# Mutational analysis of a minibinder against a CheW-like domain

A methionine near the C-terminus of the target, a CheW-like domain-containing protein from Gammaproteobacteria, offered both a nonpolar side chain for packing and a backbone open to hydrogen bonding. The site also included two adjacent aspartates and a largely hydrophobic surface of strands and loops. All structures and effects on binding described here were computed by structure prediction, and none was measured in the laboratory.

Target sequence: MSSNASAAYIKLAEYNQRCREQAKDLPMQQDAVSYWSGVGFVLDGKKYVAPLDEVSEILSVPAYTRIPGARSWMKGVANVRGRLMTVMDLSGFLEKSSPVQEKRRRLLVLDQDDLYTGMAVDEVLGMQHFPIDEFVESLPVSDTSVTNFVRGAYRREGEYWSVFSLTRLAEDPRFMQVARTG

Starting minibinder of 66 residues: SDEEKEIEKKLAEQVEKAAEKGDKSLGIKANIAYVLFKGVMKNPSKELEEFYDMIADIIEERMKKQ

The two are predicted to dock like this:
């Protein structure tokens, strides 16, 4: 059973982006607020937000086929509406464990440059909006495993939401090493 | 078998070409194809073979565009 809420969520976010851009073209007062939007998720007890344009959909973990001999974080492959999707365990890739049963985890799906991959996270918190001026480029980094993928954070209500780039993750050389280690 | 060695060599060449071009998507696909191939050889199943065929076709089409 697939959920249509994920696709509708992404399409609504795209609509909201266009509305904000069109509002900038109107003869309005100069006090307009600019927002940045992303998909909130939890990994290892910490809150992250993925850029909205990097998440094409959010899925439940599908029935996937295990690949014998693959790295543990490369869970397998699935046929999603006729397309081959790789399913990866983001926690395992970052050398972490997840307290959440796999069937309760959700996938953030990256669909770019003919790469169609679902990345399992502990929890999806839905779309998050932040005023652009609440962005902080540097944070005290307590978790070196994510440093290369975090582009900064948004502060909101006493919390920091680290901006986690899925495209930067997909560019990591380790992401390509699934088949090259003998 | 000689057939297995030839296929592994071809897949390794695809990974190498992807690295030379900086084509990360092709590189990931070739690595997945390699692992699927090894999986089919170790524990054959129709399901694994179908996925291998799918990824092999995807790689072939992407290489034609380049």
């Amino acid at each position: 059973m697939s959920s249509n809420a994920s696709a509708a969520y992404i399409k609504l976010a795209e609509y909201n982006q266009r509305c904000r851009e069109q509002a900038k073209d109107l003869p309005m007062q100069q006090d307009a607020v600019s927002y940045w939007s992303g998909v909130g998720f939890v990994l290892d007890g910490k809150k992250y937000v993925a850029p909205l344009d990097e998440v094409s959909e959010i899925l439940s973990v599908p029935a996937y086929t295990r690949i014998p001999g693959a790295r543990s974080w490369m869970k397998g492959v699935a046929n999603v509406r006729g397309r081959l999707m790789t399913v990866m365990d983001l926690s395992g890739f970052l050398e972490k464990s997840s307290p959440v049963q796999e069937k309760r985890r959700r996938l953030l799906v990256l669909d770019q440059d003919d790469l169609y991959t679902g990345m399992a996270v502990d929890e999806v918190l839905g779309m998050q909006h932040f005023p652009i001026d609440e962005f902080v480029e540097s944070l005290p980094v307590s978790d070196t495993s994510v440093t290369n993928f975090v582009r900064g954070a948004y502060r909101r209500e006493g919390e920091y939401w680290s901006v986690f780039s899925l495209t930067r993750l997909a560019e990591d050389p380790r992401f390509m090493q699934v088949a090259r280690t003998g | 078998s000689d057939e297995e060695k030839e296929i592994e060599k071809k897949l390794a060449e695809q990974v190498e070409k992807a690295a030379e071009k900086g084509d990360k998507s092709l590189g990931i696909k070739a690595n997945i194809a390699y692992v699927l191939f090894k999986g089919v050889m170790k524990n054959p199943s129709k399901e694994l073979e179908e996925f291998y065929d799918m990824i092999a076709d995807i790689i072939e089409e992407r290489m034609k565009k380049q």

Helix 2 of the binder lay against that methionine, Met176, and against the target loop around Ile67. Helix 3 covered the strands bearing target Val77 and Leu84, and both helices reached target Asp113 and Asp114. Each mutant was made from and compared with the parent, meaning the best design up to that point. All mutations were in the binder.

## Helix 2 between target Met176 and the aspartate loop

Asn31Asp replaced a helix 2 residue that rested on target Met176 and hydrogen-bonded to its backbone. The modelled interface deteriorated, and the mutant could not be placed reliably on the target. Aspartate resembles asparagine in shape but is charged and cannot donate a side-chain hydrogen bond. A negative charge close to backbone carbonyls was a plausible cause.

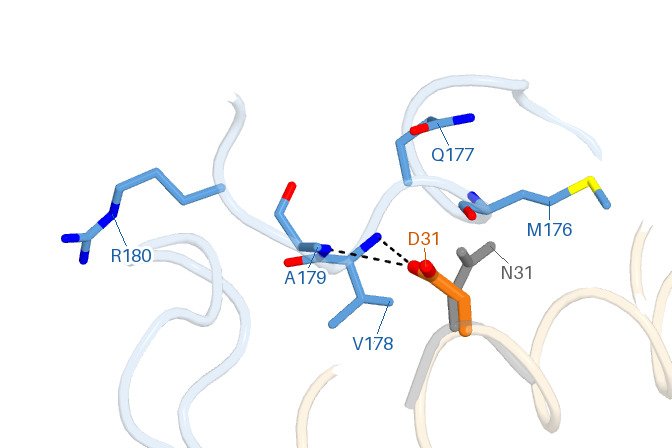
Asn31Asp beside target residues Met176 to Arg180, with the old side chain in gray, the new one in orange and the target residues in blue. Each close-up shows one of several predicted models, with close polar atoms joined by dashes; the text goes by what most predictions agree on, which may be fewer bonds.

Lys29Leu, Asn31Gln and Tyr34Asn were introduced together. In the parent, Lys29 and Asn31 bonded to the backbone of target Asp114 and Met176, respectively, while Tyr34 had no consistent partner. This combination made the modelled interface deteriorate and gave no dependable pose. Removing a positive charge beside the aspartates may have contributed, although the three effects could not be separated.

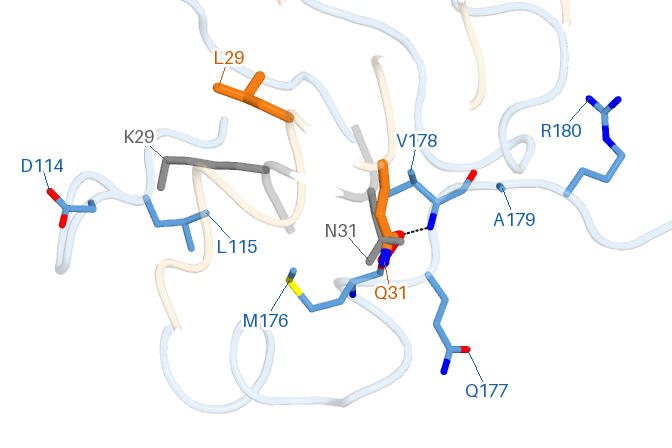
Asn31Gln and Lys29Leu with target Asp114, Leu115 and Met176 to Arg180.

The next mutant combined Gly27Met, Ile28Phe and Leu36Tyr. Gly27 had only grazed target Met176, Ile28 had nestled among target Leu115, Phe175 and Met176, and Leu36 had leaned on target Ile67. The modelled interface deteriorated sharply, leaving no trustworthy contacts to inspect. All three side chains grew, so crowding along helix 2 was a reasonable inference.

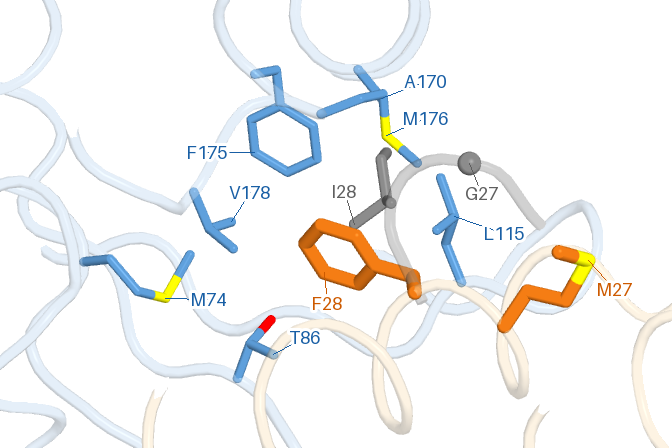
Ile28Phe and Gly27Met among target residues including Leu115, Phe175 and Met176.

Ser25Ala removed the hydroxyl from a residue that touched target Asp113 and bonded to its backbone. The modelled interface was essentially unchanged, and the parent was kept. Ala25 still lay against Asp113 without the hydrogen bond, which suggested that the bond contributed little.

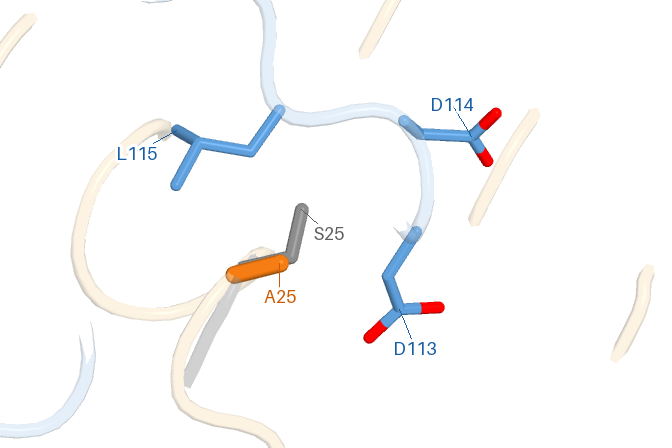
Ser25Ala beside target Asp113, Asp114 and Leu115.

Lys24Ala, Ile28Trp and Lys29Arg altered the residues facing, in turn, target Glu171, the hydrophobic patch around Phe175, and Asp114. A large deterioration of the modelled interface followed, and the binder's position became uncertain. The indole of tryptophan may have been too bulky for the patch, but either lysine mutation could have shared the blame.

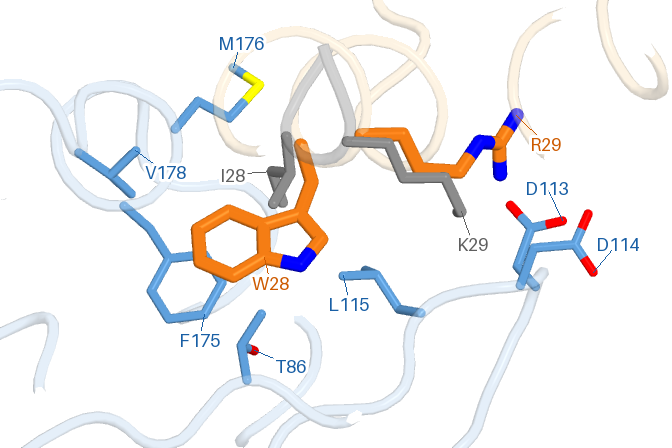
Ile28Trp and Lys29Arg with target residues including Asp113, Asp114, Phe175 and Met176.

Ile28Leu, Lys29Phe and Asn31Trp changed the occupant of the same patch and the residues bonded to the backbone of target Asp114 and Met176. Here too the modelled interface deteriorated greatly, with no credible pose. One possibility was that tryptophan at position 31 kept the helix from settling against the target, although that mutation was not tested alone.

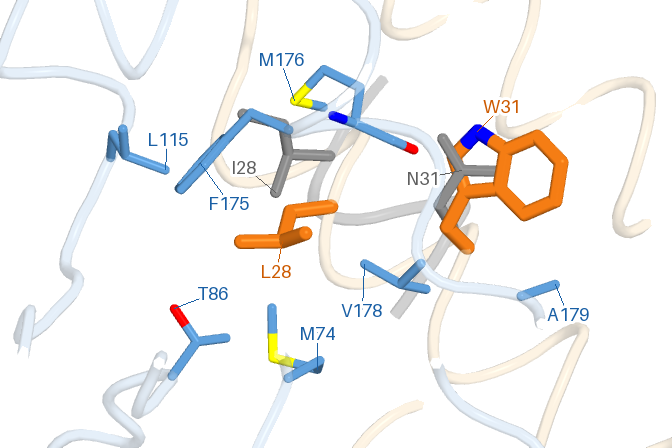
Ile28Leu and Asn31Trp with target residues including Leu115, Phe175, Met176 and Val178.

Ile28Leu was then combined with Lys29Tyr and Val35Leu. Ile28 and Lys29 had the contacts already described, and Val35 sat between two target loops, touching Ile67 and Ala70 on one and Val178 and Ala179 on the other. The modelled interface improved greatly, and this mutant became the parent.

Leu28 retained target Phe175 and Met176 but gave up Leu115, which binder Ser25 now touched. Tyr29 hydrogen-bonded to the backbone of both target Asp114 and Tyr116, and Leu35 added target Gly69 to the partners of the valine. Elsewhere, binder Ile32 exchanged target Thr86 for Ile67, and binder Leu48 left target Thr65. The tyrosine's added bond and fuller packing by the longer Leu35 were both plausible sources of the gain, but no single mutation could be credited. Because Ile28Leu also occurred in the preceding mutant, the accompanying mutations evidently set the two apart.

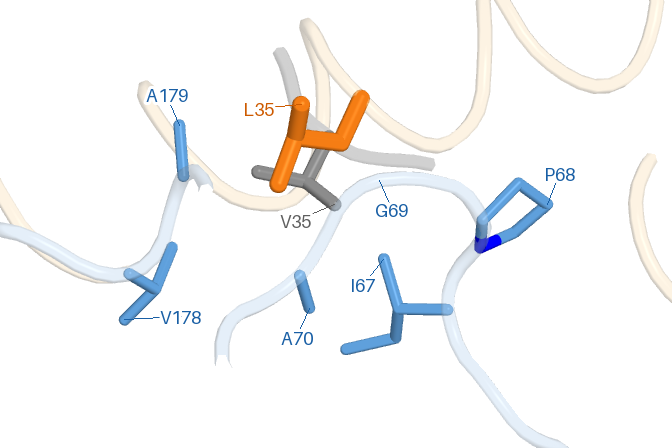
Val35Leu with target Ile67 to Ala70, Val178 and Ala179.

Ser25Ala recurred in the new parent, where the serine bonded to the backbone of target Asp113 and lay against Leu115. This time the modelled interface improved, and the mutation was carried forward. Ala25 kept the Leu115 contact, and binder Arg62 recovered a salt bridge with target Asp113 seen in the starting design. Alanine favors helices and suits a nonpolar neighbor, and the contact with Leu115, absent from the earlier parent, may explain why it helped only now.

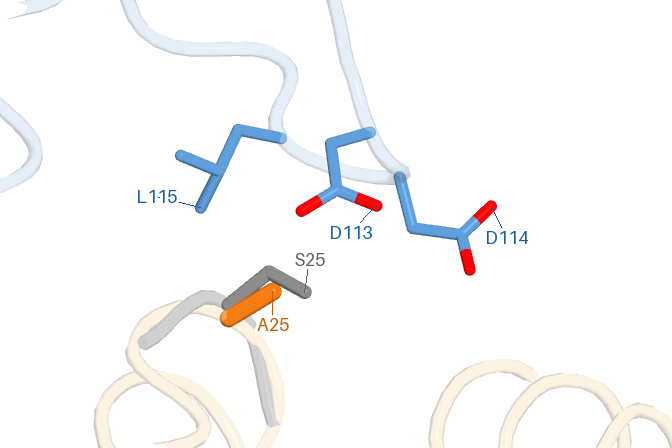
Ser25Ala shown with target Asp113, Asp114 and Leu115.

## Helix 2 and the loop leading into it

Asp23Tyr, Gly39Lys and Ile55Met affected separate parts of the binder. Asp23, in the loop, had no regular target contact, Gly39 in helix 2 brushed target Pro68, and Ile55 in helix 3 rested on target Leu84. The modelled interface deteriorated severely, and no reliable placement emerged. Crowding at Pro68, altered packing at Leu84 and disturbance of the binder's loop were all possible causes.

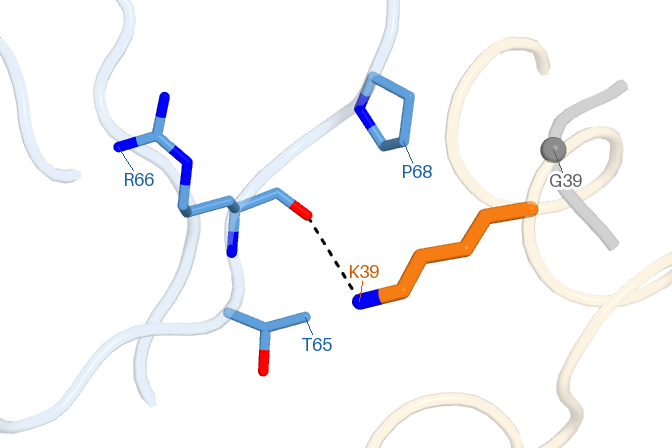
Gly39Lys near target Thr65, Arg66 and Pro68.

Asn31Ala truncated the residue bonded to the backbone of target Met176. The modelled interface held steady, and the parent retained its asparagine. Ala31 made only glancing contact with target Met176 and Val178. The hydrogen bond therefore appeared dispensable, which pointed to charge as the likelier problem with Asn31Asp, although that mutant had a different parent.

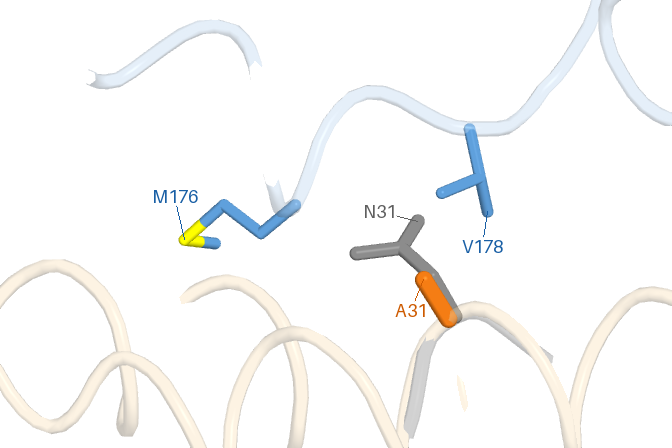
Asn31Ala beside target Met176 and Val178.

Asp23Ile, made alone, changed the loop residue that lacked a stable partner on the target. The modelled interface deteriorated markedly, and the pose became unreliable. Target contacts did not explain this result. Aspartate often caps the start of a helix, so it may have supported the binder's own fold in a way that neither isoleucine nor tyrosine could.

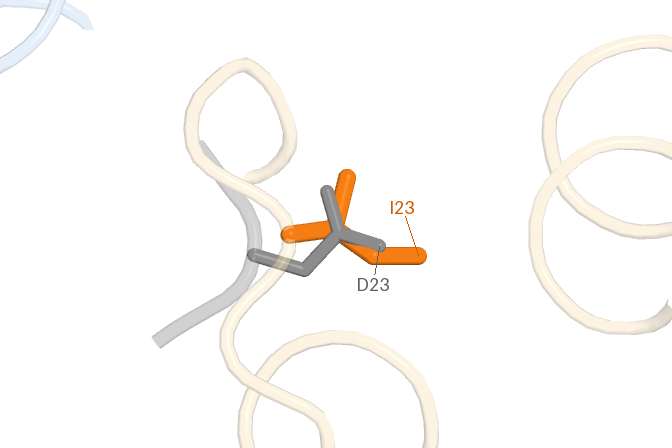
Asp23Ile, with the mutant laid onto the parent's pose and no target residue near enough to draw.

Leu36Pro replaced the helix 2 leucine that leaned on target Ile67. The result was a steep deterioration of the modelled interface. Pro36 made no lasting contact and binder Leu28 lost target Met176, while binder Ala25, Lys38 and Met41 picked up target Asp114, Ala179 and Pro68, respectively. Proline lacks the backbone NH needed within a helix, so it probably distorted helix 2 as well as removing a nonpolar contact.

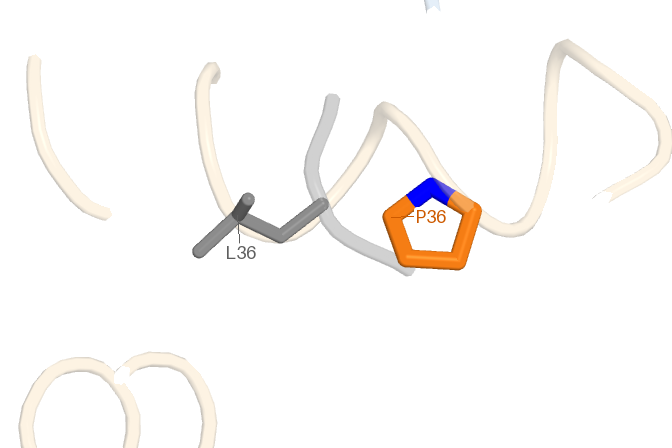
Leu36Pro, with the parent laid onto the mutant's pose and no target residue near enough to draw.

## The target strands and the flanks of the site

Asn31Gly and Leu36Phe were combined with Phe51Asn in helix 3. Asn31 had bonded to target Met176, Leu36 had touched Ile67, and Phe51 had spread across target Thr65, Val77, Ala78, Asn79 and Leu84. The modelled interface deteriorated greatly. Phe36 reached target Thr65, Ile67, Pro68 and Val77, but Asn51 kept only Thr65 and Gly31 scarcely met Val178. Binder Leu28 and Met54 also lost target Met176 and Arg83, respectively. Uncovering the strands probably cost more than Phe36 supplied, and glycine may have loosened helix 2.

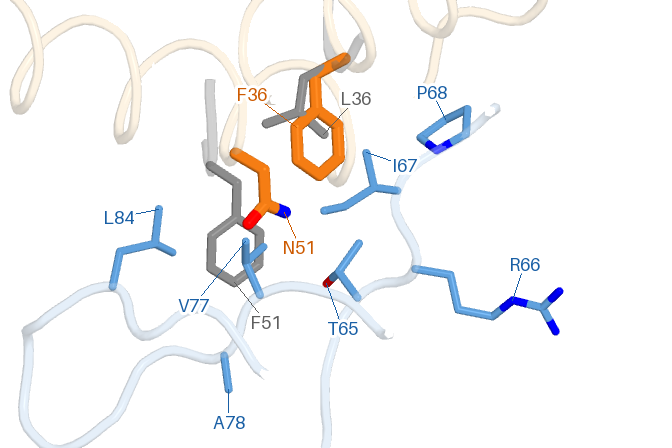
Phe51Asn and Leu36Phe with target residues including Thr65, Ile67, Val77 and Leu84.

Lys24Arg exchanged one basic residue for another beside target Glu171. No appreciable change appeared in the modelled interface, and the parent stood. Arg24 lay against the same glutamate, suggesting that either long, positive side chain suited this acidic flank.

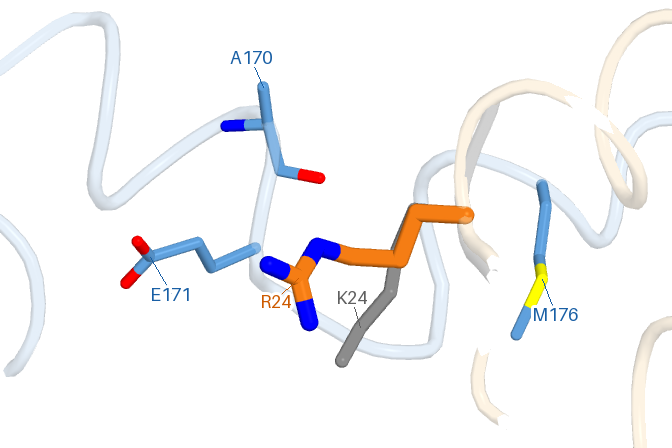
Lys24Arg with target Ala170, Glu171 and Met176.

Leu48Val, Phe51Ile and Arg62Lys all fell in helix 3. Leu48 had touched target Pro68 and Phe51 had covered the strands, while Arg62 had formed salt bridges with target Asp113 and Asp114 and a hydrogen bond to the Asp113 backbone. Together they caused the modelled interface to deteriorate sharply. Val48 merely skimmed target Thr65, Ile51 held only Val77 and Leu84, and Lys62 paired with Asp114 alone. Binder Tyr29 also lost its bond to target Tyr116, and binder Lys65 its salt bridge with Asp114. Each mutation preserved nonpolar character or charge, so reach and shape seemed to matter as well.

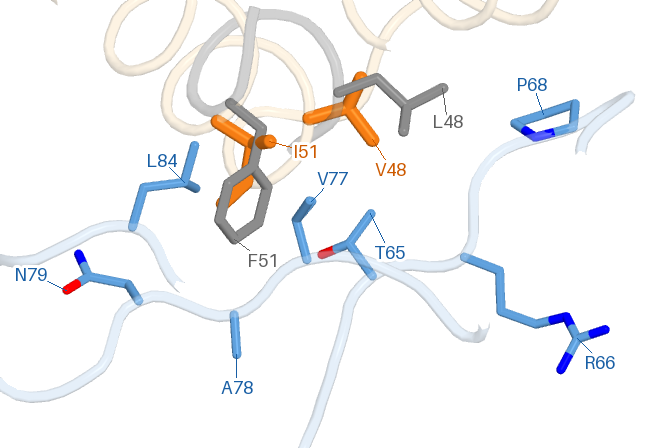
Phe51Ile and Leu48Val with target residues including Thr65, Pro68, Val77 and Leu84.

Ala25Leu, Phe51His and Ile55Asn replaced the alanine on target Leu115, the ring on the strands and the isoleucine on target Leu84. The modelled interface deteriorated severely, and the binder adopted a different pose. Leu25 and Asn55 lay against target Glu57, His51 hydrogen-bonded to it, and Asn55 also touched target Ile58 and bonded to its backbone. A more polar helix 3 probably no longer matched the hydrophobic strands, though the larger residue at position 25 may also have interfered.

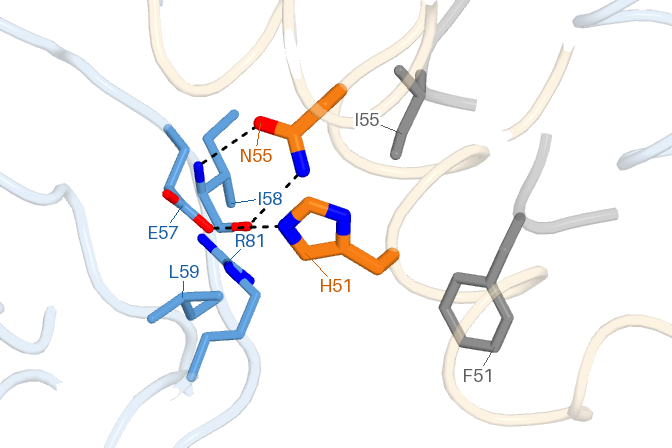
Phe51His and Ile55Asn near target Glu57, Ile58, Leu59 and Arg81, with the parent laid onto the mutant's pose.

Leu28Ile, a reversion, was accompanied by Asn31Arg and Lys65Leu. Leu28 had touched target Phe175 and Met176, Asn31 had bonded to the Met176 backbone, and Lys65 had paired with target Asp114. The modelled interface deteriorated. Ile28 regained target Leu115, and Arg31 kept the backbone bond while lying along Met176, but Leu65 found no steady partner. Binder Tyr29 settled against target Asp114 and Leu115, whereas binder Ala25 and Ile55 lost Leu115 and Leu84, respectively. The missing salt bridge or the redistributed packing could have been responsible.

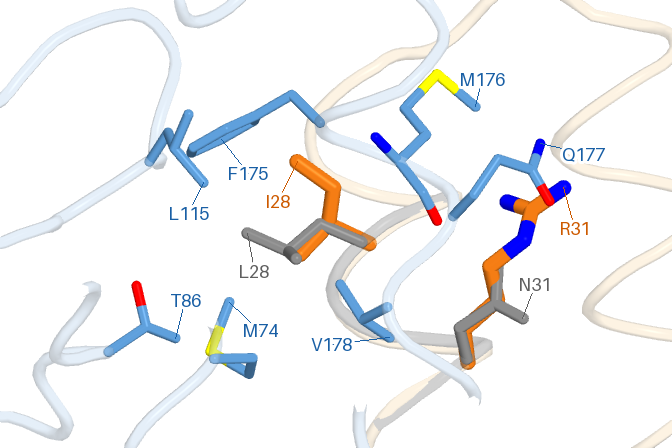
Leu28Ile and Asn31Arg with target residues including Leu115, Phe175, Met176 and Val178.

Phe51Tyr added a hydroxyl to the ring covering target Thr65, Val77, Ala78, Asn79 and Leu84. The modelled interface remained comparable, and the mutation was not adopted. Tyr51 kept all these partners and bonded to the Asn79 backbone, while binder Met54 lost target Arg83. The aromatic ring appeared to be the important feature, with no net benefit from the extra bond.

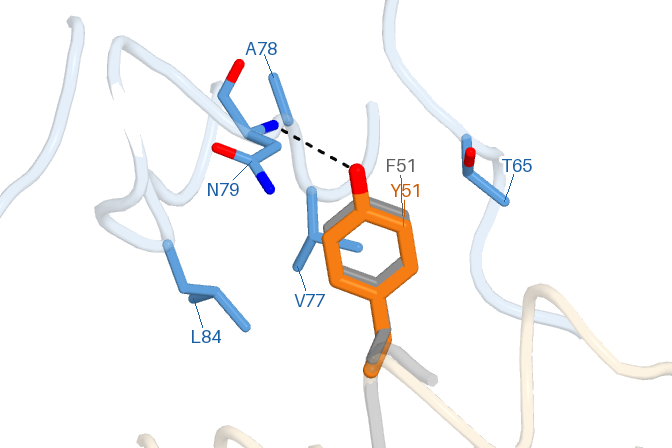
Phe51Tyr with target Thr65, Val77, Ala78, Asn79 and Leu84.

## The interface as a whole

The best design carried Ser25Ala, Ile28Leu, Lys29Tyr and Val35Leu. Its modelled interface was greatly improved over that of the starting design and was predicted with confidence.

Final sequence: SDEEKEIEKKLAEQVEKAAEKGDKALGLYANIAYLLFKGVMKNPSKELEEFYDMIADIIEERMKKQ

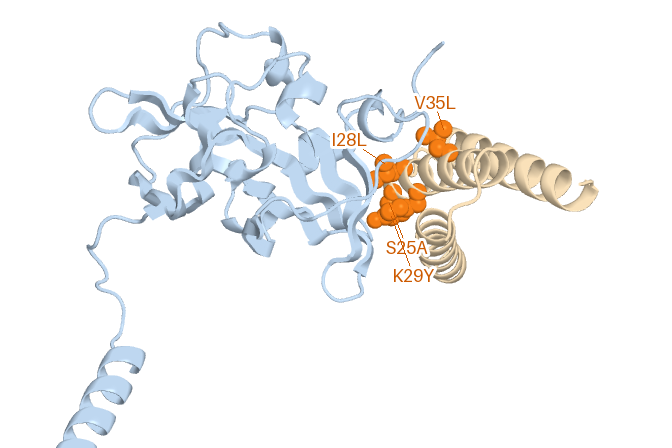
The final complex, with the target in pale blue, the binder in pale orange and the side chains that differ from the start as orange spheres.

The predictions favored a binder with medium-sized aliphatic residues along helix 2: Leu28 on target Phe175 and Met176, Ile32 and Leu36 on target Ile67, and Leu35 between the two target loops. On helix 3 they favored phenylalanine or tyrosine at position 51 over the strands, with nonpolar Met54 and Ile55 on target Leu84. Binder Glu47 and Leu48 completed that face at target Thr65 and Pro68. Around the aspartate loop, the preferred design used a small Ala25 against target Leu115, Tyr29 for backbone hydrogen bonds, and Arg62 and Lys65 for salt bridges. Position 24 accepted lysine or arginine, and position 31 asparagine or alanine.

The predictions disfavored aspartate at binder position 31, proline at 36 and isoleucine in place of the loop residue Asp23, even though that residue made no steady contact with the target. On the weaker evidence of combined mutations, they also disfavored aromatic bulk at position 28, smaller or more polar residues at 51, and the loss of salt bridges to the target's two aspartates.